Student: The target is a DUF1320 domain-containing protein from Hyphomicrobiales: MYASLADMVERYGEVELLRLSVIDGPTPEDIADLRVEARVSRAIATAGDIVDSYLRKRYSTPLATPPASIVEATCVLARHWLSTSGSVNPSDSVTTAVAQTRAWLGRIATGDVTIEGLAPVAQSAAARVSDRPKIYEPGAGGMW

The starting nanobody, numbered sequentially along its chain, is: EVQLVESGGGLVQAGGSLRLSCVASGIISSLDGAAWYRQPPGNERDWVATIYEDRTSYADSVKGRFTVSRDNAKNTLYLQMNSLEPEDTATYYCWDDDYDIWGQGTLVTVSS

Predicted complex (target, then binder):
């Protein structure tokens, strides 16, 4: 779990989360309603699994202490999951945020971007080595 | 394949009791997040009760009369319904949060 219900509330507000958490029947009035907690927790878990699918290319997962950028990415993906698993279609802004988040995670997976404060694990030869001709090398690992 | 199967519905007189069961099978290993819903004849499906991490929550119309519980050893969700009223007549469905699936339903008819 890289995010919490509190992180989702801070980012999207209670009214939006109440609306998104309804499977069927009337919308709960209280953010502390068990239906809301159960549904949002499911969304966050699913989003965390997606985030890990990108991170494990270069990092040990799950992250013990996720940085804010990973928390935010998890919230964006969880918000989208809630929109697509209910009867509500996501807005263009939600869809754009997901696309930007996936692109950023993809750059982490390829090594174009690194996560602040974390060192990548050693990369397996099967994953990365065959994609780089050397033009100029400062060292054996190739830095460009 | 995942499946939820409800049972225990039937005809009961007002003031009576029934216990519904929902058995989970397939890859469902626990019912950590699960709920009961009901659909009265000719109406929309309504929420009845939720269980999540051993906490429970109920619709106002059933509080004090209905109890949701879970037996993880049997992979079964229960709904104990006491002091039944004709307004409780509905098809009752269980729902699993982990897989977002519904059972087939079991009909409860409460006669006056």
């Amino acid at each position: 779990m890289y995010a919490s219900l509190a992180d989702m509330v801070e980012r999207y507000g209670e009214v939006e989360l109440l609306r998104l958490s309804v499977i069927d029947g009337p919308t709960p009035e209280d953010i502390a309603d068990l239906r809301v907690e159960a549904r949002v927790s499911r969304a966050i878990a699913t989003a965390g699994d997606i985030v890990d699918s990108y991170l494990r290319k270069r990092y040990s997962t799950p992250l013990a202490t996720p940085p804010a950028s990973i928390v935010e990415a998890t919230c964006v993906l969880a918000r989208h999951w809630l929109s697509t698993s209910g009867s509500v279609n996501p807005s263009d802004s939600v869809t754009t945020a997901v696309a930007q988040t996936r692109a950023w995670l993809g750059r982490i997976a390829t090594g174009d971007v690194t996560i602040e404060g974390l060192a990548p694990v050693a990369q397996s030869a099967a994953a990365r080595v065959s994609d780089r001709p050397k033009i100029y090398e400062p060292g054996a690992g190739g830095m460009w | 394949e995942v499946q939820l199967v409800e049972s225990g519905g039937g005809l009961v007189q007002a003031g009576g009791s029934l216990r519904l069961s929902c058995v989970a099978s397939g890859i469902i290993s626990s019912l950590d997040g699960a709920a009961w819903y009901r659909q009265p004849p000719g109406n929309e499906r309504d929420w009845v009760a939720t269980i999540y991490e051993d906490r429970t929550s109920y619709a106002d119309s059933v509080k004090g009369r209905f109890t949701v519980s879970r037996d993880n050893a049997k992979n079964t969700l229960y709904l104990q319904m006491n002091s039944l009223e004709p307004e409780d007549t509905a098809t009752y469905y269980c729902w699993d949060d982990d897989y977002d699936i519904w059972g087939q339903g079991t009909l409860v008819t409460v006669s006056s």

Tutor: All structures and binding outcomes here come from computation, not experiment.

Student: What do the replacements I51R, W95Y and Y99K do?

Tutor: Computed binding goes down. The binder's Trp95, in CDR3, rests against target Ile23 and Arg39, while Ile51 only grazes the target and Tyr99 makes no lasting contact. The mutant has no reliable pose, so the cause is unclear.

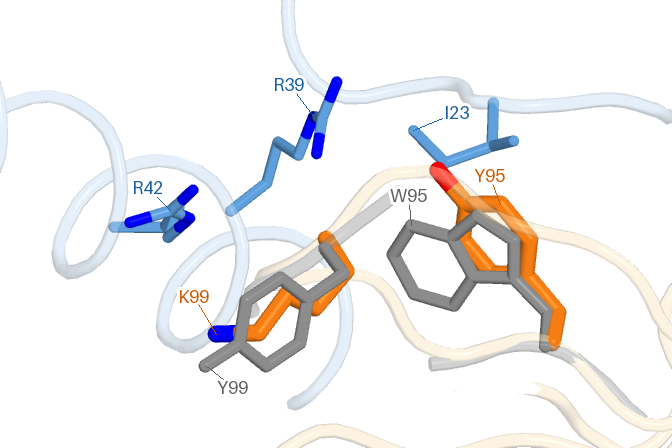
W95Y and Y99K on the earlier pose near target Ile23, Arg39 and Arg42, with old side chains gray, new ones orange and target residues blue. Each close-up shows one of several predicted models, with close polar atoms joined by dashes; the discussion ignores those that don't recur across predictions.

Student: What about W95V with D97Y?

Tutor: Predicted affinity is about the same, so the start remains the working design. In CDR3, Val95 still reaches target Ile23 but not Arg39. Tyr97 gives up aspartate's salt bridge to Arg39, instead touching Ile23, Ala38 and Arg39 and making a backbone hydrogen bond with Arg39. Gains and losses may cancel.

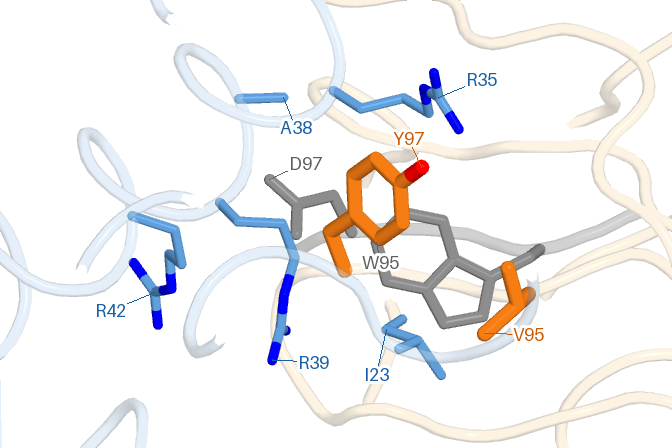
D97Y and W95V with target Ile23, Ala38, Arg39 and Arg42.

Student: And T56N with D100L?

Tutor: This is expected to be a much weaker binder, with no dependable pose. Thr56 in CDR2 only brushes target Leu34, but Asp100 in CDR3 forms a salt bridge with target Arg39. Leucine offers that arginine neither charge nor hydrogen bonds, a plausible cost.

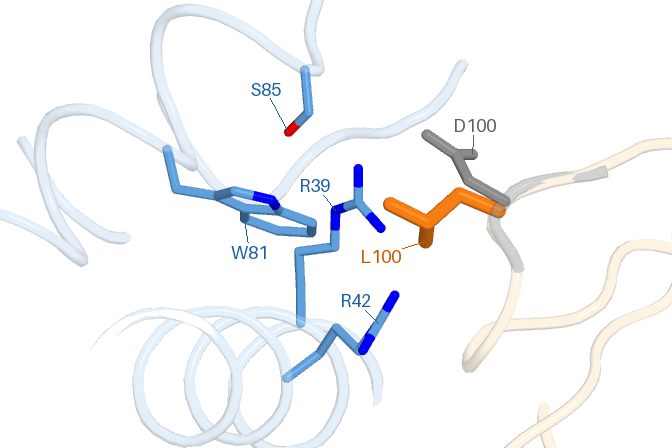
D100L on the earlier pose, near target Arg39, Arg42 and Trp81.

Student: How do Y52I, D98S and D100R fare?

Tutor: Predicted affinity decreases sharply, and placement becomes uncertain. Tyr52 in CDR2 lies against target Leu34, Glu37 and Ala38 and hydrogen-bonds to Ser41, while Asp98 makes a backbone hydrogen bond with target Arg42. Arg100 could repel target Arg39, though the replacements cannot be separated.

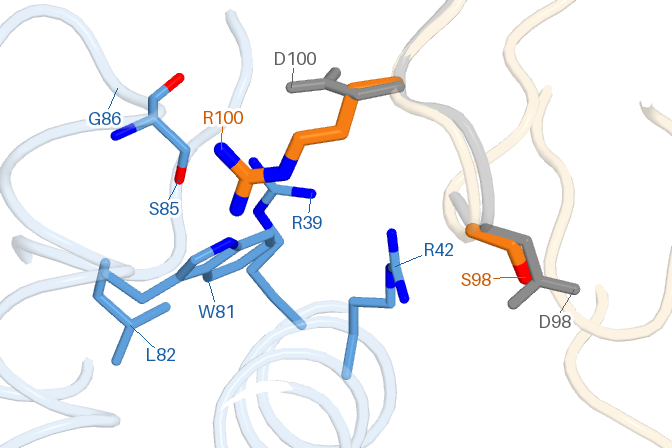
D100R and D98S on the earlier pose, near target Arg39, Arg42 and Trp81.

Student: What happens with G33S and D97E?

Tutor: Computed binding goes up, and this becomes the working design. Ser33 in CDR1 just reaches target Ala38. Glu97 keeps the salt bridge to target Arg39, lies along both Arg39 and Arg42, and adds a backbone hydrogen bond with Arg42. The longer acid may fit these arginines better, although Ser33 could share the credit.

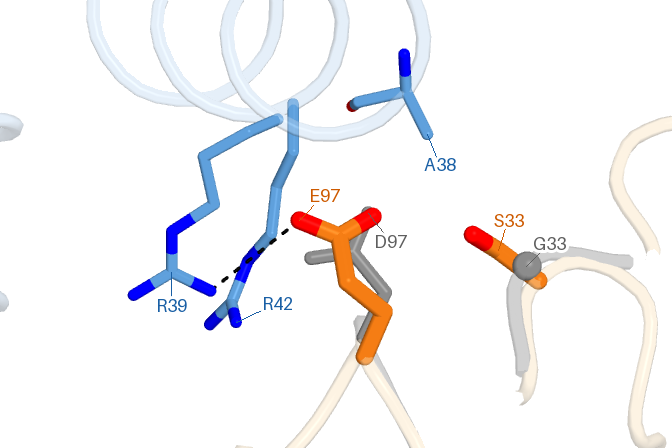
D97E and G33S with target Ala38, Arg39 and Arg42.

Student: From there, E97L and Y99N?

Tutor: They are expected to hurt. Leu97 touches target Arg35 and makes a backbone hydrogen bond with Arg39, but cannot form a salt bridge. Asn99, like the tyrosine, only skims Arg42. The salt bridges from binder Arg45 to target Asp24 and binder Asp100 to Arg39 also vanish, which new framework hydrogen bonds apparently fail to offset.

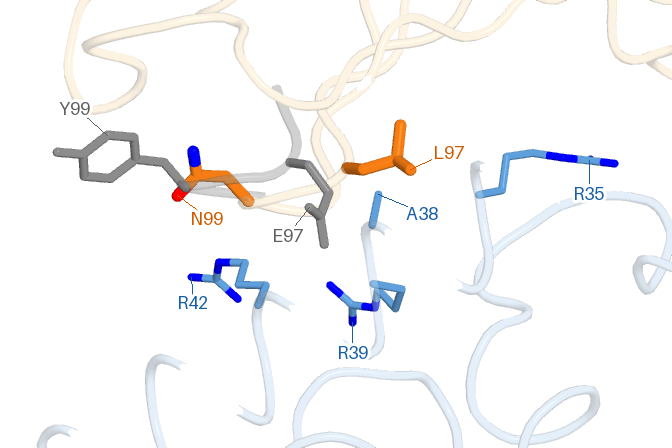
E97L and Y99N with target Arg35, Arg39 and Arg42.

Student: What of R55K, D98Y and D100Q?

Tutor: Computed binding goes down steeply, and no pose is trustworthy. In the working design, Arg55 of CDR2 lies against target Leu34 and pairs with Glu37, while binder Asp100 bridges to Arg39 and Arg42. Lysine keeps arginine's charge but lacks its flat, hydrogen-bonding tip; whether that is responsible, this mutant cannot say.

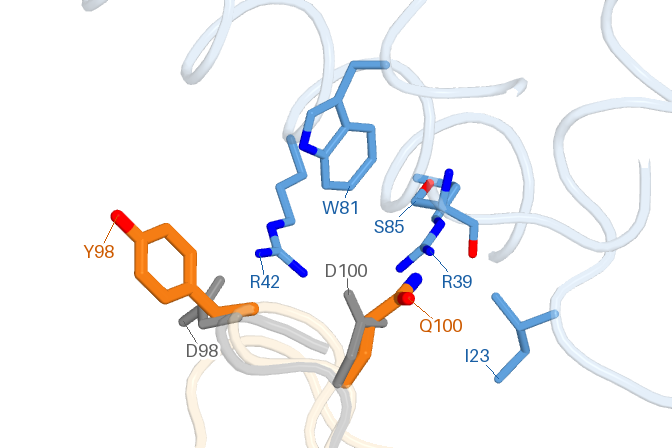
D100Q and D98Y on the earlier pose, near target Arg39, Arg42 and Trp81.

Student: Suppose we take Y52W, R55Y and E97R.

Tutor: That is expected to hurt badly. There is no credible pose, but Tyr55 cannot form a salt bridge with target Glu37, and Arg97 would bring positive charge to target Arg39 and Arg42. Trp52 also adds bulk beside the target's helix.

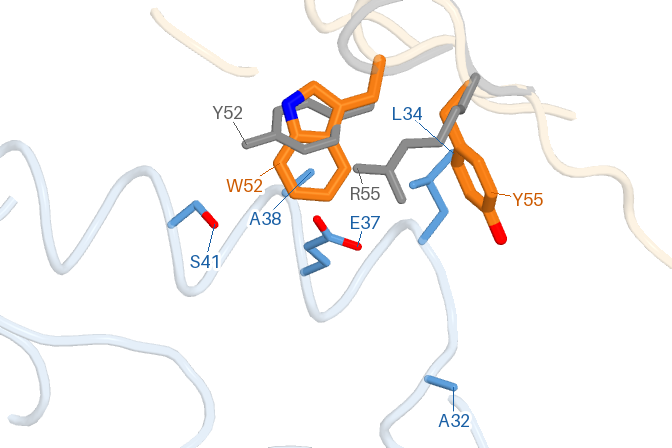
Y52W and R55Y on the earlier pose, near target Leu34, Glu37 and Ala38.

Student: And S33I, S57V and Y99Q?

Tutor: Predicted affinity decreases greatly, leaving the pose unresolved. Ser57 in CDR2 touches target Leu34, while binder Ser33 and Tyr99 are peripheral. These modest contacts do not explain so large a drop.

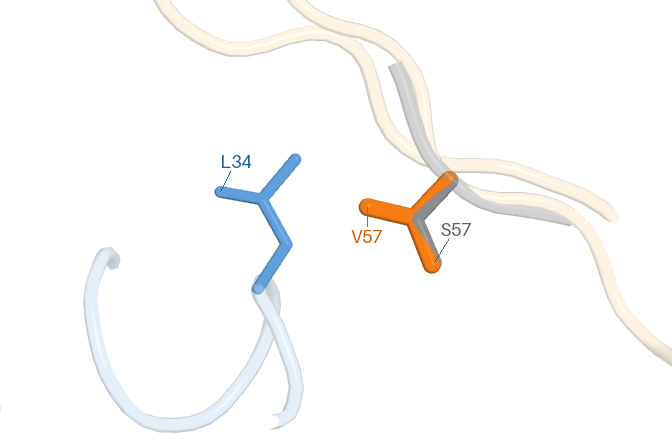
S57V on the earlier pose, beside target Leu34.

Student: What follows from S57M, W95Y and D100Q?

Tutor: The mutant is expected to be a far weaker binder. Met57 reaches target Asp33 as well as Leu34, and Tyr95 still meets Ile23. Gln100 trades the salt bridges to target Arg39 and Arg42 for contact with Trp81, and binder Glu97 loses its hold on Arg42 and its bridge to Arg39. Losing the charge pairing at both positions may be the problem.

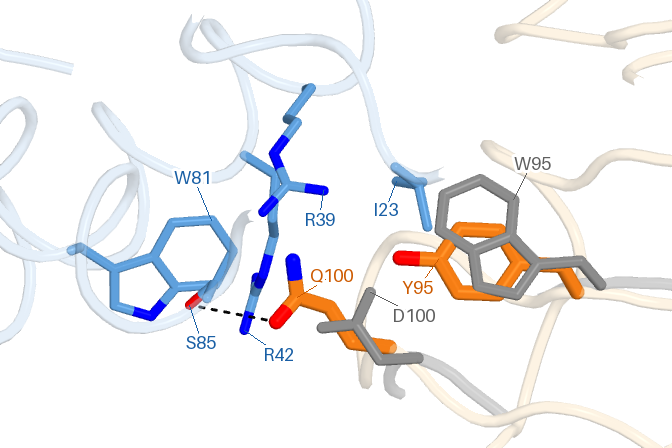
D100Q and W95Y with target Ile23, Arg39, Arg42 and Trp81.

Student: How about S33Q, Y52T and D100N?

Tutor: Computed binding goes down a long way, with no settled pose. Threonine may be too short to cover target Leu34, Glu37 and Ala38, and asparagine removes the charge facing Arg39 and Arg42. The part played by binder Gln33 is unknown.

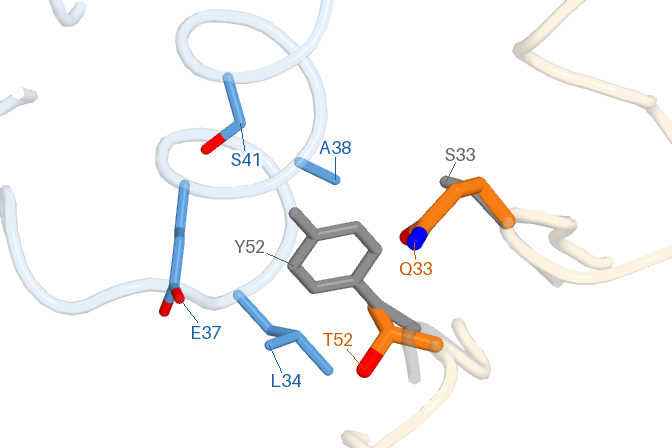
Y52T and S33Q on the earlier pose, near target Leu34, Glu37 and Ala38.

Student: What do Y52L and R55L give?

Tutor: A large decrease in predicted affinity, and no convincing placement. Both positions face target Leu34, which should welcome hydrophobic neighbours, but Leu55 cannot replace the salt bridge to Glu37.

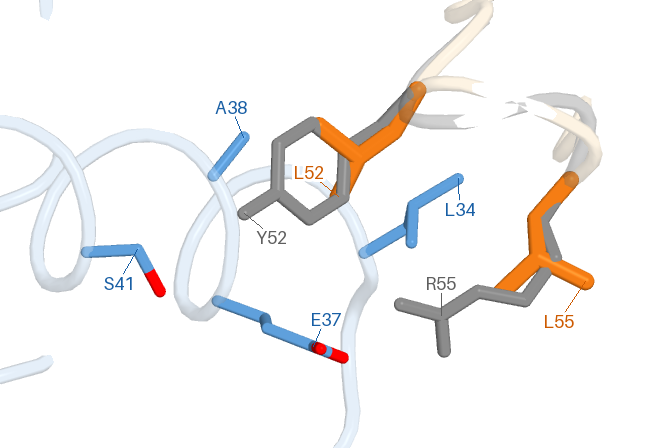
Y52L and R55L on the earlier pose, near target Leu34, Glu37 and Ala38.

Student: And T50S with Y52W?

Tutor: These are expected to hurt severely. Thr50 in CDR2 touches target Leu34, and serine lacks its methyl group, while tryptophan may be too big for position 52. With the pose in doubt, both explanations are guesses.

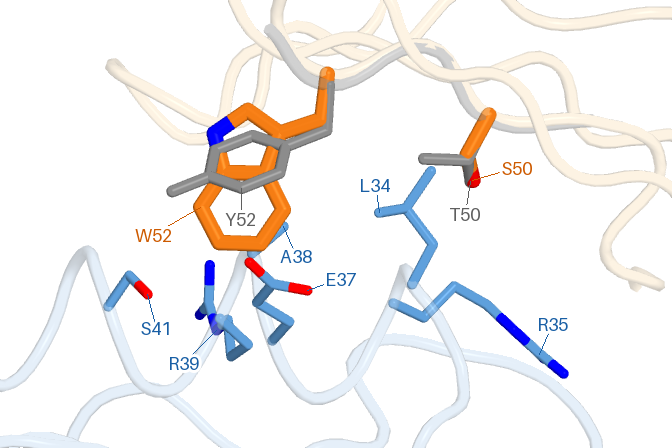
Y52W and T50S on the earlier pose, near target Leu34, Glu37 and Ala38.

Student: What about R55Y, E97P and D100R?

Tutor: This is expected to be a much weaker binder, and it finds no reliable pose. All the replaced residues formed salt bridges: Arg55 with target Glu37, and Glu97 and Asp100 with the target's arginines. Proline may also distort CDR3.

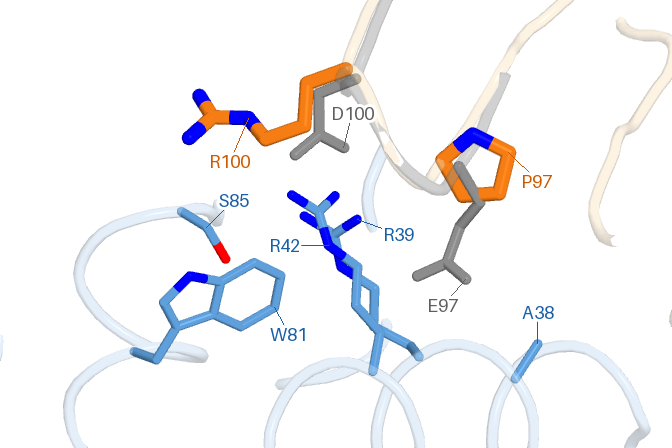
D100R and E97P on the earlier pose, near target Arg39, Arg42 and Trp81.

Student: How do Y52N, T56D and D98T turn out?

Tutor: Computed binding goes down heavily, with the placement undetermined. Small, polar Asn52 seems a poor cover for target Leu34 and Ala38, though Asp56 or the replacement of Asp98, beside target Arg42, could also matter.

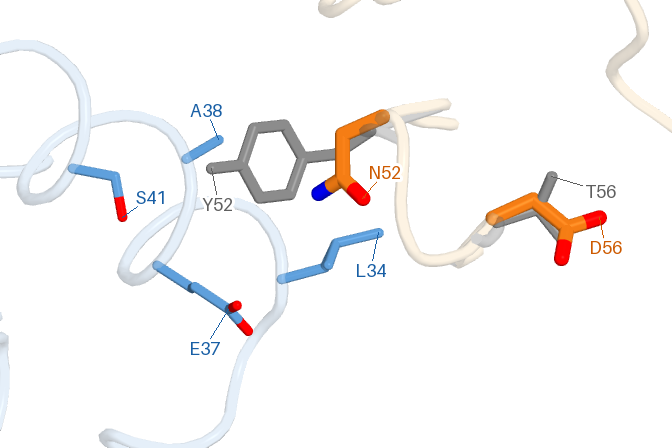
Y52N and T56D on the earlier pose, near target Leu34, Glu37 and Ala38.

Student: And Y52L, D98Y and D100Q?

Tutor: Predicted affinity increases, making this the working design. Leu52 still covers target Leu34, Glu37 and Ala38. Tyr98 keeps the backbone hydrogen bond with target Arg42 and now also lies against it. Gln100 gives up the salt bridges but hydrogen-bonds to Arg39 and touches Trp81. Binder Glu97 keeps its salt bridge and gains contact with Ala38, though its backbone bond to Arg42 goes.

Each of these replacements appeared earlier in a mutant with lower computed binding. Those mutants either replaced Arg55 or lost Glu97's salt bridge, suggesting that these charge pairs matter more than Asp100's.

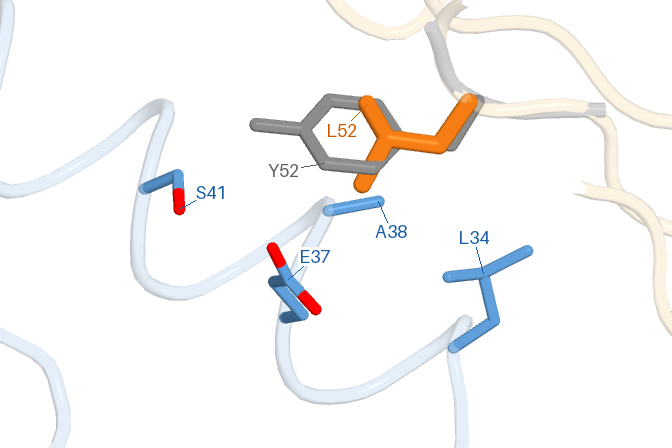
Y52L with target Leu34, Glu37, Ala38 and Ser41.

Student: What do L52F, S57T and Y98R do to that?

Tutor: Computed binding is essentially unchanged, so the working design stays. Phe52 extends to target Ser41, and Thr57 still touches Leu34. Arg98 stays against target Arg42, but brings like charges together and loses the backbone hydrogen bond. Binder Gln100 exchanges its bond to Arg39 for one to the backbone of Trp81, and it and Trp95 reach target Ser85. The changes seem to balance.

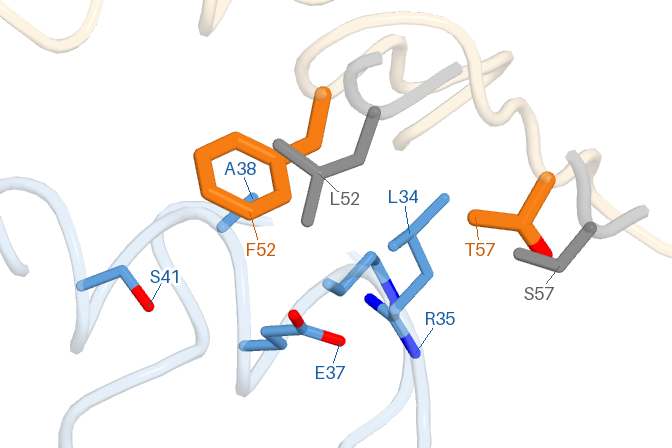
L52F and S57T with target Leu34, Glu37, Ala38 and Ser41.

Student: What about L52Y with R55A?

Tutor: Predicted affinity decreases drastically, and no pose holds up. Tyrosine was tolerated at 52 in earlier working designs, so suspicion falls on Ala55, which is too short and uncharged to replace arginine against target Leu34 and Glu37.

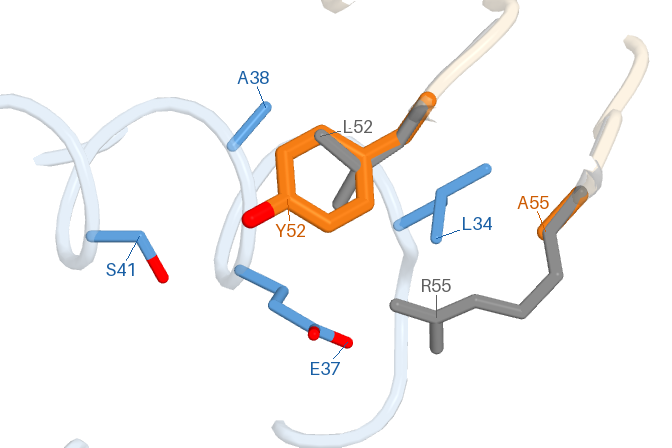
L52Y and R55A on the earlier pose, near target Leu34, Glu37 and Ala38.

Student: Which design comes out best?

Tutor: The one carrying G33S, Y52L, D97E, D98Y and D100Q. It is expected to be a far stronger binder than the start, though its modelled interface is only moderately certain: EVQLVESGGGLVQAGGSLRLSCVASGIISSLDSAAWYRQPPGNERDWVATILEDRTSYADSVKGRFTVSRDNAKNTLYLQMNSLEPEDTATYYCWDEYYQIWGQGTLVTVSS

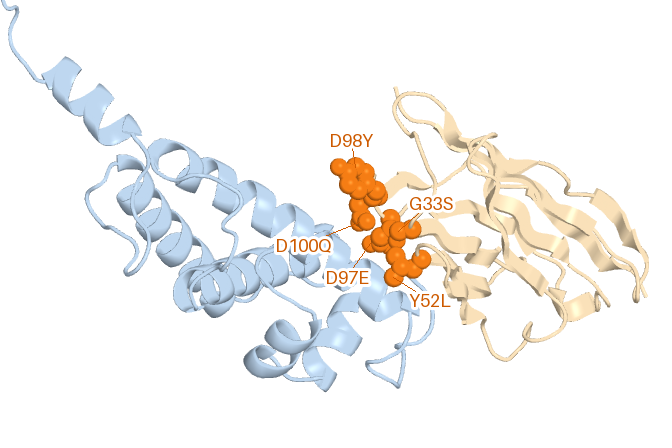
The final complex, with the target pale blue, the binder pale orange and side chains that differ from the start as orange spheres.

Student: So what does this target want from a binder?

Tutor: In CDR2, the predictions favor Arg55 pairing with target Glu37, and leucine, phenylalanine or tyrosine at 52 over Leu34 and Ala38, with small residues at 50 and 57 beside Leu34. In CDR3, they favor Glu97 pairing with target Arg39, supported by Tyr98 against Arg42 and a polar partner for Arg39 at 100, such as glutamine. The target's loop at Ile23 and Asp24 is met by binder Trp95 and the framework's Tyr37, Arg45 and Trp102, while framework Trp47 rests on target Arg35.

They disfavor replacing Arg55, even with lysine, putting arginine at 97 or 100, and using tryptophan or small polar residues at 52. Since every mutant combines replacements, these preferences remain inferences.